The chemical problem at this site is that one surface asks for several different things at once. An exposed strand offers backbone groups that want hydrogen-bonding partners. Beside it lie aromatic and greasy patches that want to be covered, and around those sit charged side chains that penalize a careless neighbor. A good binder has to satisfy all three along one continuous face.

The target was the DUF922 domain-containing protein from Hymenobacter arizonensis, and the binder was a minibinder of 66 residues. Everything here, structures and outcomes alike, was computed; nothing was measured at the bench, and whether any of these designs really binds is unknown.

Target sequence: MPCPILNHSVVGRSTWVAALLWLLMSHAGYAQLRRTSPANPAVICWQEGLKLRWSDFQAPQNLLPDAGVGAHTGTSIDVRGEVDALGRPAYVVACYFSKKESWVRDSSAEGNHILLAHEQVHFDLAELFARKIRQRIAQCRRRGDEVWGPELQAEIEGLLREWSGVNAVFDQEAAVEQRLAAFDEEIRAFTPTLQRWQSRVRRELTALGLYGSSDSTCGQKS

Starting binder sequence: MRRLSEAARELLRRFFPPNFFSFLSRFFSSIRVKESDDDDERSLEITFRFGDPRFTIRLRAPNPER

Here is the predicted structure of the unmutated complex.
């Protein structure tokens, strides 16, 4: 009697996993994340799962500020106003990374994966605040407010001030961790402050997932 | 800071309260303005810097005959 080594659970899982991976890879090949906007190749739209790379940081070296800063991420929240089919103003909020405004002092230095992750948090914070702005615009429309009025303007101003402040607090806490990492190898290896910020921003982005954008052009015109 | 053209001010009035540009300009450290008037559309791009982050407003409207 032949040995029943053809366990249907093992063979079945491997066969279906291979077929599923083939299907996912086929769709992923056509739906792969775009690293640049087709309308403006100097920008990268914020996209779920898209990570910045040091090759994206392209600001001219002679414009770098004080040597105490290892990198800078040039992020933008961009409010585009256009007239809709009924002649009414409509607003689209984009979040993107600007390659020519972003720099790294030495991309090959030790620990640069931590620095890159730090800059990714700045980009993710920009998207978080873009989502908050999209939420306030949507709330305004649901109230029947068809025009960007003083109340929405005051809310957006508050969000812009908060965005600047949150970036500053993150940098301050990261600087403390960097100093502690100089004499604590576990802090240097695991970066608990960076991980707390990554977890916080991911959680807050998920909470506002309804206000994400699927526009790969970042609102840029072709 | 230079004054905006009348076309740019008209575009701002279509989208924002009358004091919007003046209000925002008091809060940001630098302001960059670009204007364009193509055959098919008018556009205005205003970039505000608040420290490192940037906030940009880009307005477009069709109908150069208006």
């Amino acid at each position: 009697m032949p040995c029943p080594i053809l366990n249907h659970s093992v063979v079945g899982r491997s066969t279906w996993v291979a077929a599923l991976l083939w299907l996912l890879m086929s769709h992923a090949g056509y739906a792969q994340l775009r690293r640049t906007s087709p309308a403006n190749p100097a920008v990268i739209c914020w996209q779920e799962g898209l990570k910045l790379r040091w090759s994206d940081f392209q600001a001219p070296q002679n414009l770098l500020p004080d040597a105490g800063v290892g990198a800078h991420t040039g992020t933008s929240i961009d409010v585009r106003g256009e007239v809709d089919a009924l002649g009414r103003p409509a607003y689209v909020v984009a979040c993107y990374f600007s390659k020519k405004e972003s720099w790294v002092r030495d991309s090959s230095a030790e620990g640069n994966h931590i620095l890159l992750a730090h800059e990714q948090v700045h980009f993710d914070l920009a998207e978080l605040f873009a989502r908050k702005i999209r939420q306030r615009i949507a709330q305004c429309r649901r109230r029947g407010d068809e025009v960007w009025g003083p109340e929405l303007q005051a809310e957006i101003e508050g969000l812009l001030r908060e965005w600047s402040g949150v970036n500053a607090v993150f940098d301050q806490e990261a600087a403390v961790e960097q100093r502690l990492a100089a004499f604590d190898e576990e802090i240097r290896a695991f970066t608990p402050t960076l991980q707390r910020w990554q977890s916080r921003v991911r959680r807050e982005l998920t909470a506002l997932g309804l206000y994400g954008s699927s526009d790969s052009t970042c609102g840029q015109k072709s | 800071m230079r004054r905006l053209s009348e076309a740019a001010r008209e575009l701002l009035r279509r989208f924002f309260p009358p004091n919007f540009f003046s209000f925002l300009s008091r809060f940001f450290s630098s302001i960059r303005v670009k204007e364009s008037d193509d055959d098919d559309e008018r556009s205005l791009e205003i970039t505000f810097r608040f420290g490192d982050p940037r906030f940009t407003i880009r307005l477009r409207a069709p109908n150069p005959e208006r």

In the starting model, the binder's third strand, from about Arg54 to Arg60, paired backbone to backbone with the target strand running from Thr75 to Gly81. The binder's first helix placed Phe15 against target Tyr91 and its neighbors. The loop after it set Phe16 and Pro17 near target Trp148, and the second helix laid a row of phenylalanines along the target helix that carries Gln153, Glu157 and Arg161. This was the first parent.

Round one combined three substitutions, F16V, P17L and L59H. Together they were predicted to destabilize the complex strongly, so the parent stayed. In the parent, Phe16 covered target Tyr91 and Trp148, Pro17 lay against Trp148, Gly149 and Pro150, and Leu59, on the third strand, only grazed Gly81. The triple variant gave no trustworthy interface to read. Trimming Phe16 may have left the aromatic patch less well covered, but the three effects cannot be separated.

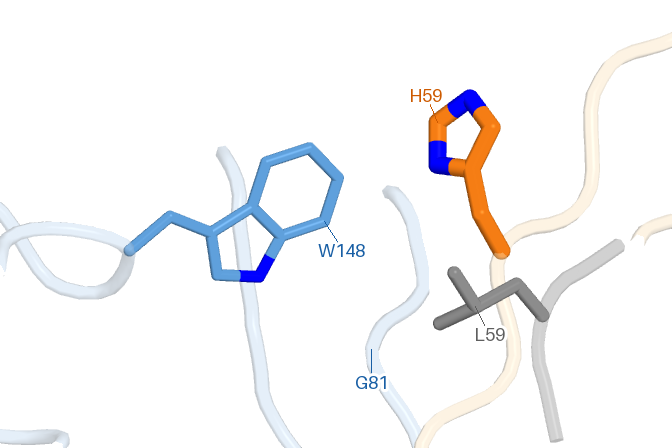
Close-up of L59H near target Gly81 and Trp148, with the old side chain in gray, the new one in orange and the target's residues in blue. In every panel, a dashed line is a polar contact in that particular model; the description keeps to bonds found in a majority of the models.

Round two brought R14M, F27K and F50Y together. The set was predicted to be roughly neutral for stability, and the parent was kept. On the second helix, Phe27 had rested on target Arg161, and Lys27 held no lasting contact there, perhaps because two positive charges repel. Phe50, on the second strand, had covered Ser164, which Tyr50 only brushed. Residue 14 made slight contacts before and after.

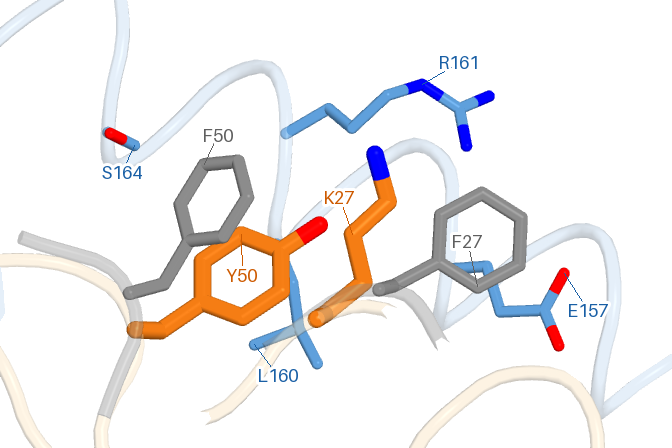
Close-up of F50Y and F27K near target Glu157, Leu160, Arg161 and Ser164.

In round three the substitutions were F15L, I57M and A61L. As a set, they were predicted to be strongly destabilizing, and the parent remained in place. Phe15 had been pressed against target Gly81, Glu82, Pro89 and Tyr91, with its backbone hydrogen-bonded to Tyr91; Ile57 and Ala61 made only light contact with Val79 and Val83. No reliable pose emerged for the variant. Leucine lacks the aromatic ring that faced Tyr91, which may have mattered, though the blame is shared three ways.

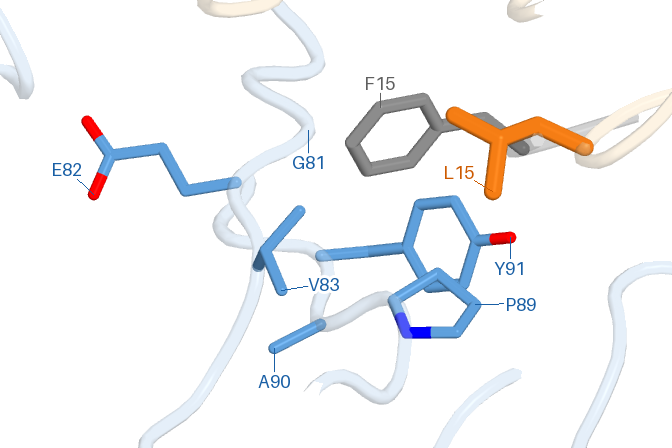
Close-up of F15L, laid onto the earlier design's pose, near target Gly81, Glu82, Val83, Pro89, Ala90 and Tyr91.

Round four joined F20D, R54E and P62F. The prediction was a large destabilization of the complex, and the parent carried on unchanged. Arg54, on the pairing strand, had formed a salt bridge with target Glu101; Phe20 had covered Gln153, and Pro62 had touched Val83. The modelled interface could not be trusted after the change. A glutamate at position 54 would set negative against negative at Glu101, a plausible contributor, but nothing isolates it from the other two.

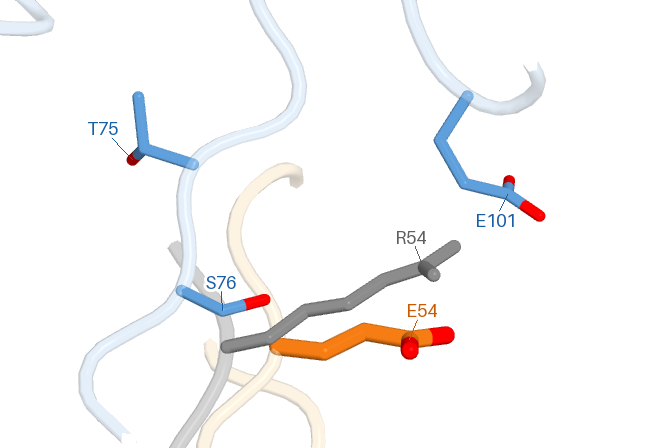
Close-up of R54E, laid onto the earlier design's pose, near target Thr75, Ser76 and Glu101.

Round five was a single substitution, F15I. It was predicted to destabilize the complex strongly, and the parent held. Here position 15 was tested alone. The phenylalanine's contacts with Gly81, Glu82, Pro89 and Tyr91 gave way to a model with no dependable interface. Isoleucine is greasy but not aromatic, so the ring itself was probably doing useful work beside Tyr91.

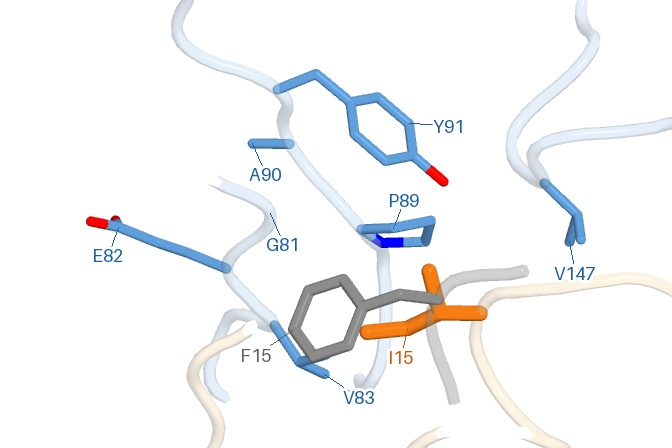
Close-up of F15I near target Gly81, Glu82, Val83, Pro89, Ala90, Tyr91 and Val147.

Round six was L59K. This, too, was predicted to be strongly destabilizing, and the parent stood. Leu59 had done little more than graze target Gly81, and the lysine variant gave no pose worth interpreting. So light a contact does not explain so large a loss.

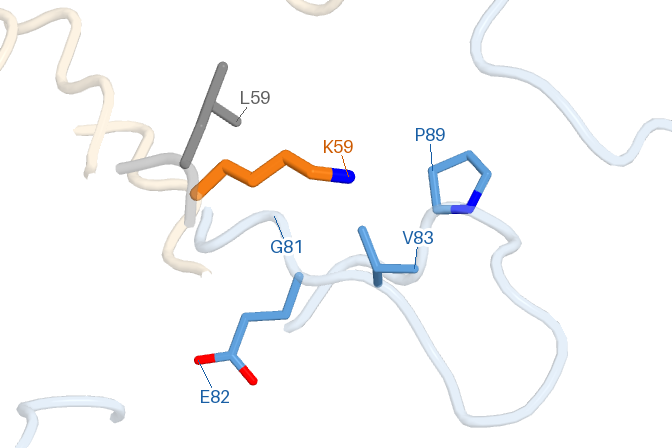
Close-up of L59K, laid onto the earlier design's pose, near target Gly81, Glu82, Val83 and Pro89.

Round seven returned to the same position with L59F. The complex was predicted to be destabilized, plainly but less severely than with lysine, and the parent was retained. Phe59 did find partners, target Val79 and Trp148, but the whole pose shifted. Pro17 lost Gly149 and Pro150, and Phe20 exchanged Gln153 for Trp148. The larger side chain may have bought its own contacts by disturbing its neighbors'.

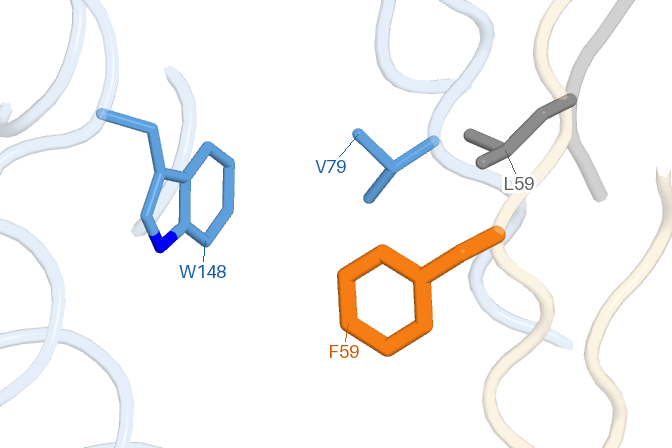
Close-up of L59F near target Val79 and Trp148, with the old binder laid onto the new pose.

Round eight was F16I. Its predicted effect on stability was close to nil, so the parent was not replaced. Ile16 let go of both Tyr91 and Trp148, and Pro17 lost Pro150, while Phe20 picked up Trp148. That new contact may have offset part of the loss.

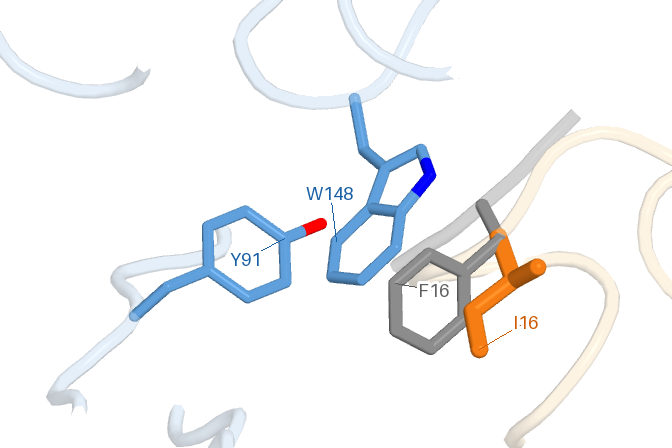
Close-up of F16I near target Tyr91 and Trp148.

Round nine was I57Q. A strong destabilization was predicted, and the parent went forward as before. Ile57 sat on the pairing strand and touched target Val79 only lightly; with glutamine, the model lost its reliable interface. A polar side chain may suit this spot poorly, but the contacts alone do not account for the size of the effect.

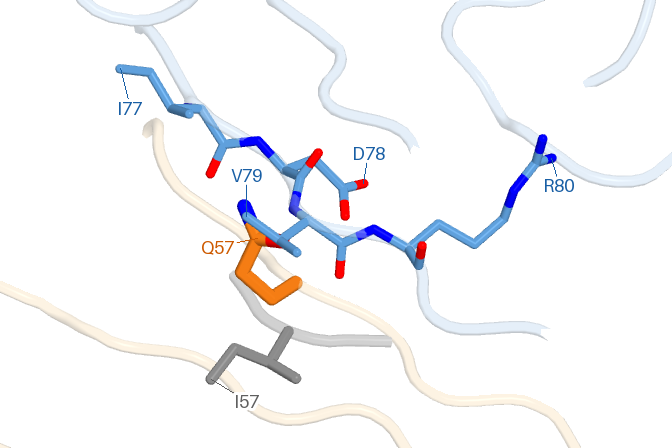
Close-up of I57Q, laid onto the earlier design's pose, near target Ile77, Asp78, Val79 and Arg80.

Round ten was F16K. The complex was predicted to be strongly destabilized, and the parent kept its place. Where isoleucine had been tolerated, lysine left no interpretable interface. The likely difference is charge: lysine brings a positive group to a place where Phe16 had covered Tyr91 and Trp148.

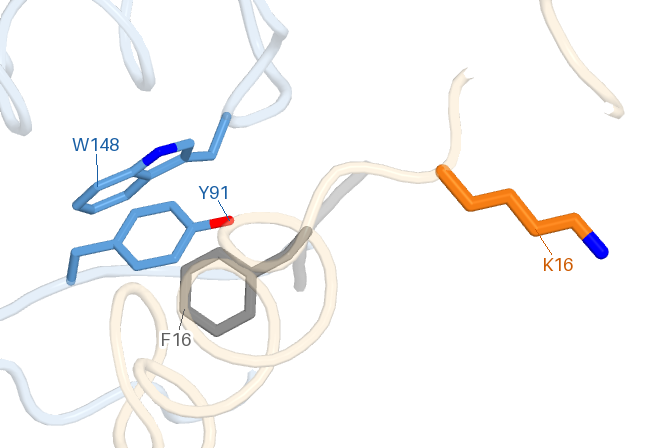
Close-up of F16K, laid onto the earlier design's pose, near target Tyr91 and Trp148.

Round eleven was P53W. It was predicted to be strongly destabilizing, leaving the parent as it was. Pro53, at the start of the pairing strand, had lain against target Trp163. The tryptophan variant yielded no settled pose, possibly because so large a side chain did not fit there.

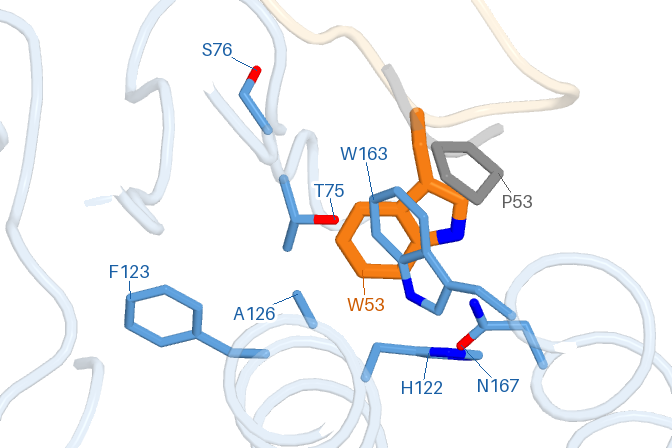
Close-up of P53W, laid onto the earlier design's pose, near target Thr75, Ser76, His122, Phe123, Ala126, Trp163 and Asn167.

Round twelve was P53Q. It was predicted to stabilize the complex, and it became the new parent. Gln53 kept the contact with Trp163. Next to it, Asp52 gained a backbone pairing with target Thr75, and Ile57 settled more fully on Val79. The extra strand pairing is a reasonable explanation for the gain.

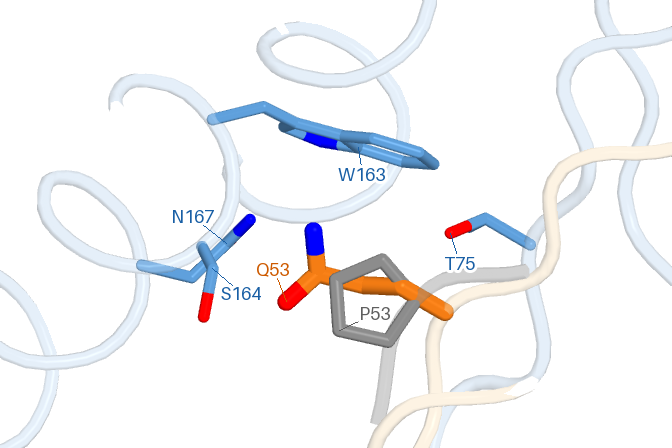
Close-up of P53Q near target Thr75, Trp163, Ser164 and Asn167.

Round thirteen, built on that parent, was F23R. It was predicted to stabilize the complex further, and it was carried forward. Phe23, on the second helix, had rested against target Glu157. Arg23 kept that contact and added a salt bridge, so opposite charge probably served this acidic neighbor better than a ring did.

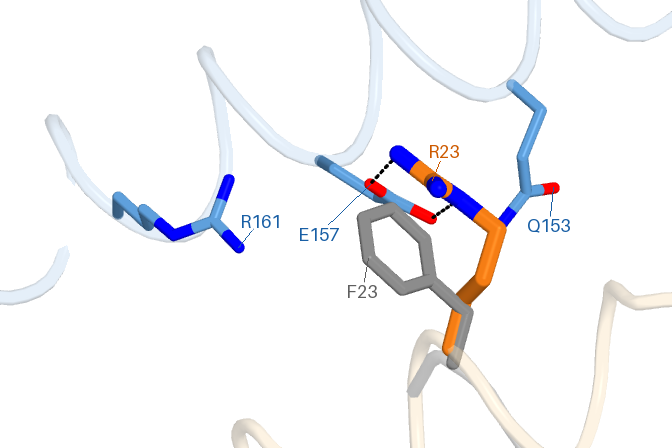
Close-up of F23R near target Gln153, Glu157 and Arg161.

Round fourteen put R14L, F27E and L59Y together. The trio was predicted to destabilize the complex strongly, and the parent from round thirteen stayed. Arg14 had by now lain on target Val83 and hydrogen-bonded to the backbone of Gly87; Leu14 kept only a faint touch on Pro89. Glu27 gained a salt bridge with Arg161 but gave up packing on Leu160 and Arg161, and Tyr59 grazed Gly81 just as leucine had. Losing the polar contact at Gly87 may have hurt, but the penalty cannot be assigned to one change.

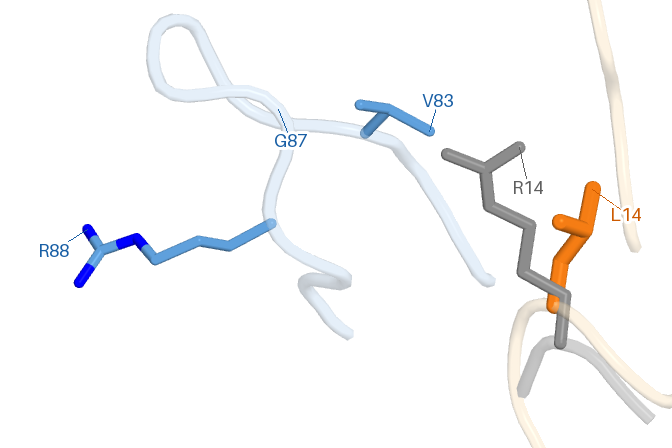
Close-up of R14L near target Val83, Gly87 and Arg88.

Round fifteen combined F27L, T56K and R60V. Together they were predicted to stabilize the complex, and all three entered the new parent. Leu27 lay on Glu157 and Arg161. Lys56 kept the strand pairing with Ile77 and Val79 and added a hydrogen bond to target Tyr96. Val60 kept its backbone bond to Gly81 but gave up a salt bridge with Glu82, while also leaving the neighborhood of positively charged Lys221. Nearby, Gln53 gained a hydrogen bond to Asn167. The new polar contacts may have helped, though the gain belongs to the set.

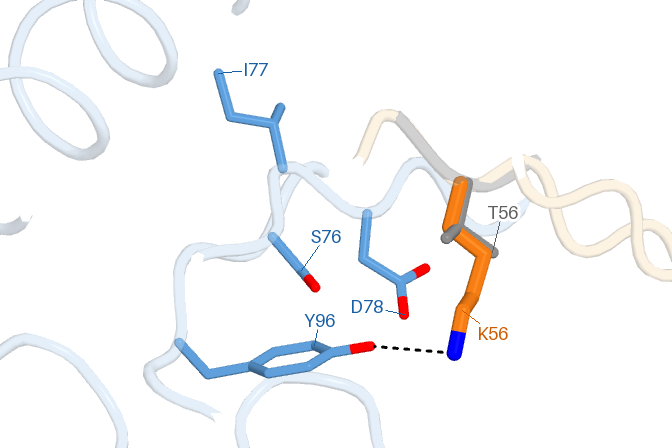
Close-up of T56K near target Ser76, Ile77, Asp78 and Tyr96.

Round sixteen combined R23Y, Q53V and K56H. The set was predicted to be strongly destabilizing, and the parent from round fifteen was kept. Tyr23 still touched and hydrogen-bonded to Glu157, but the salt bridge was gone. Val53 packed on more of the target strand yet lost its bond to Asn167, and His56 lost the one to Tyr96. Three polar or charged links disappeared together, which may explain the drop better than any one of them could.

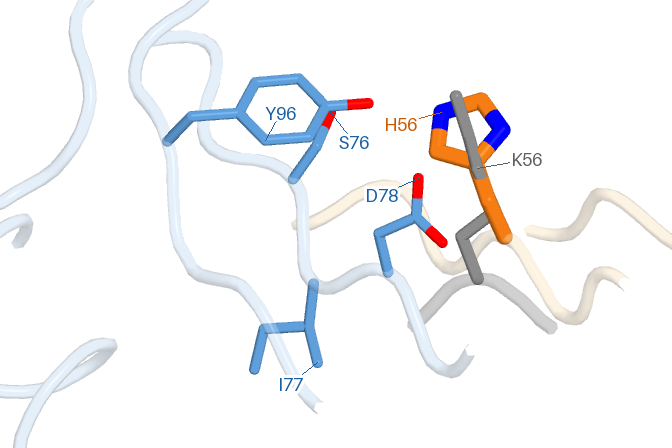
Close-up of K56H near target Ser76, Ile77, Asp78 and Tyr96.

The best design overall was therefore the parent from round fifteen, carrying P53Q, F23R, F27L, T56K and R60V. It was predicted to be far more stable in complex than the starting design.

Final binder sequence: MRRLSEAARELLRRFFPPNFFSRLSRLFSSIRVKESDDDDERSLEITFRFGDQRFKIRLVAPNPER

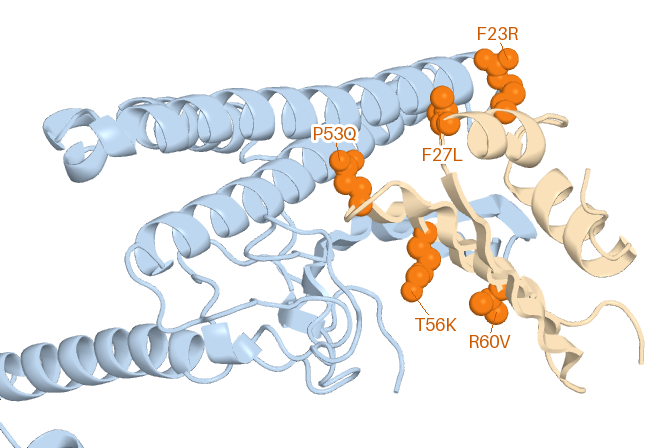
The whole final complex, with the target in pale blue, the binder in pale orange and the side chains that differ from the start shown as orange spheres.

So what does this target want from a binder? The predictions favor, first, a strand that pairs with the target from Thr75 to Gly81; residues 52, 54, 56, 58 and 60 carried that pairing in the final model. Position 53 favored glutamine over proline, and tryptophan looked a poor choice; valine appeared only in a losing set.

Position 15 favored phenylalanine beside Tyr91: isoleucine failed in the predictions by itself, and leucine failed in company. Position 16 tolerated isoleucine but not lysine, so a positive charge is best avoided there. Position 23 favored arginine opposite Glu157. At position 54, arginine facing Glu101 makes good sense, though its reversal to glutamate was never tested alone.

Positions 57 and 59 deserve caution. Their direct contacts were modest, yet glutamine at 57 and lysine or phenylalanine at 59 were all predicted to be harmful, so isoleucine and leucine are the safer choices. Leucine at 27, lysine at 56 and valine at 60 came as a winning group, and their separate worth remains open. The broader lesson is to match charge with opposite charge, keep the ring at position 15, and not judge a residue's importance by its visible contacts alone.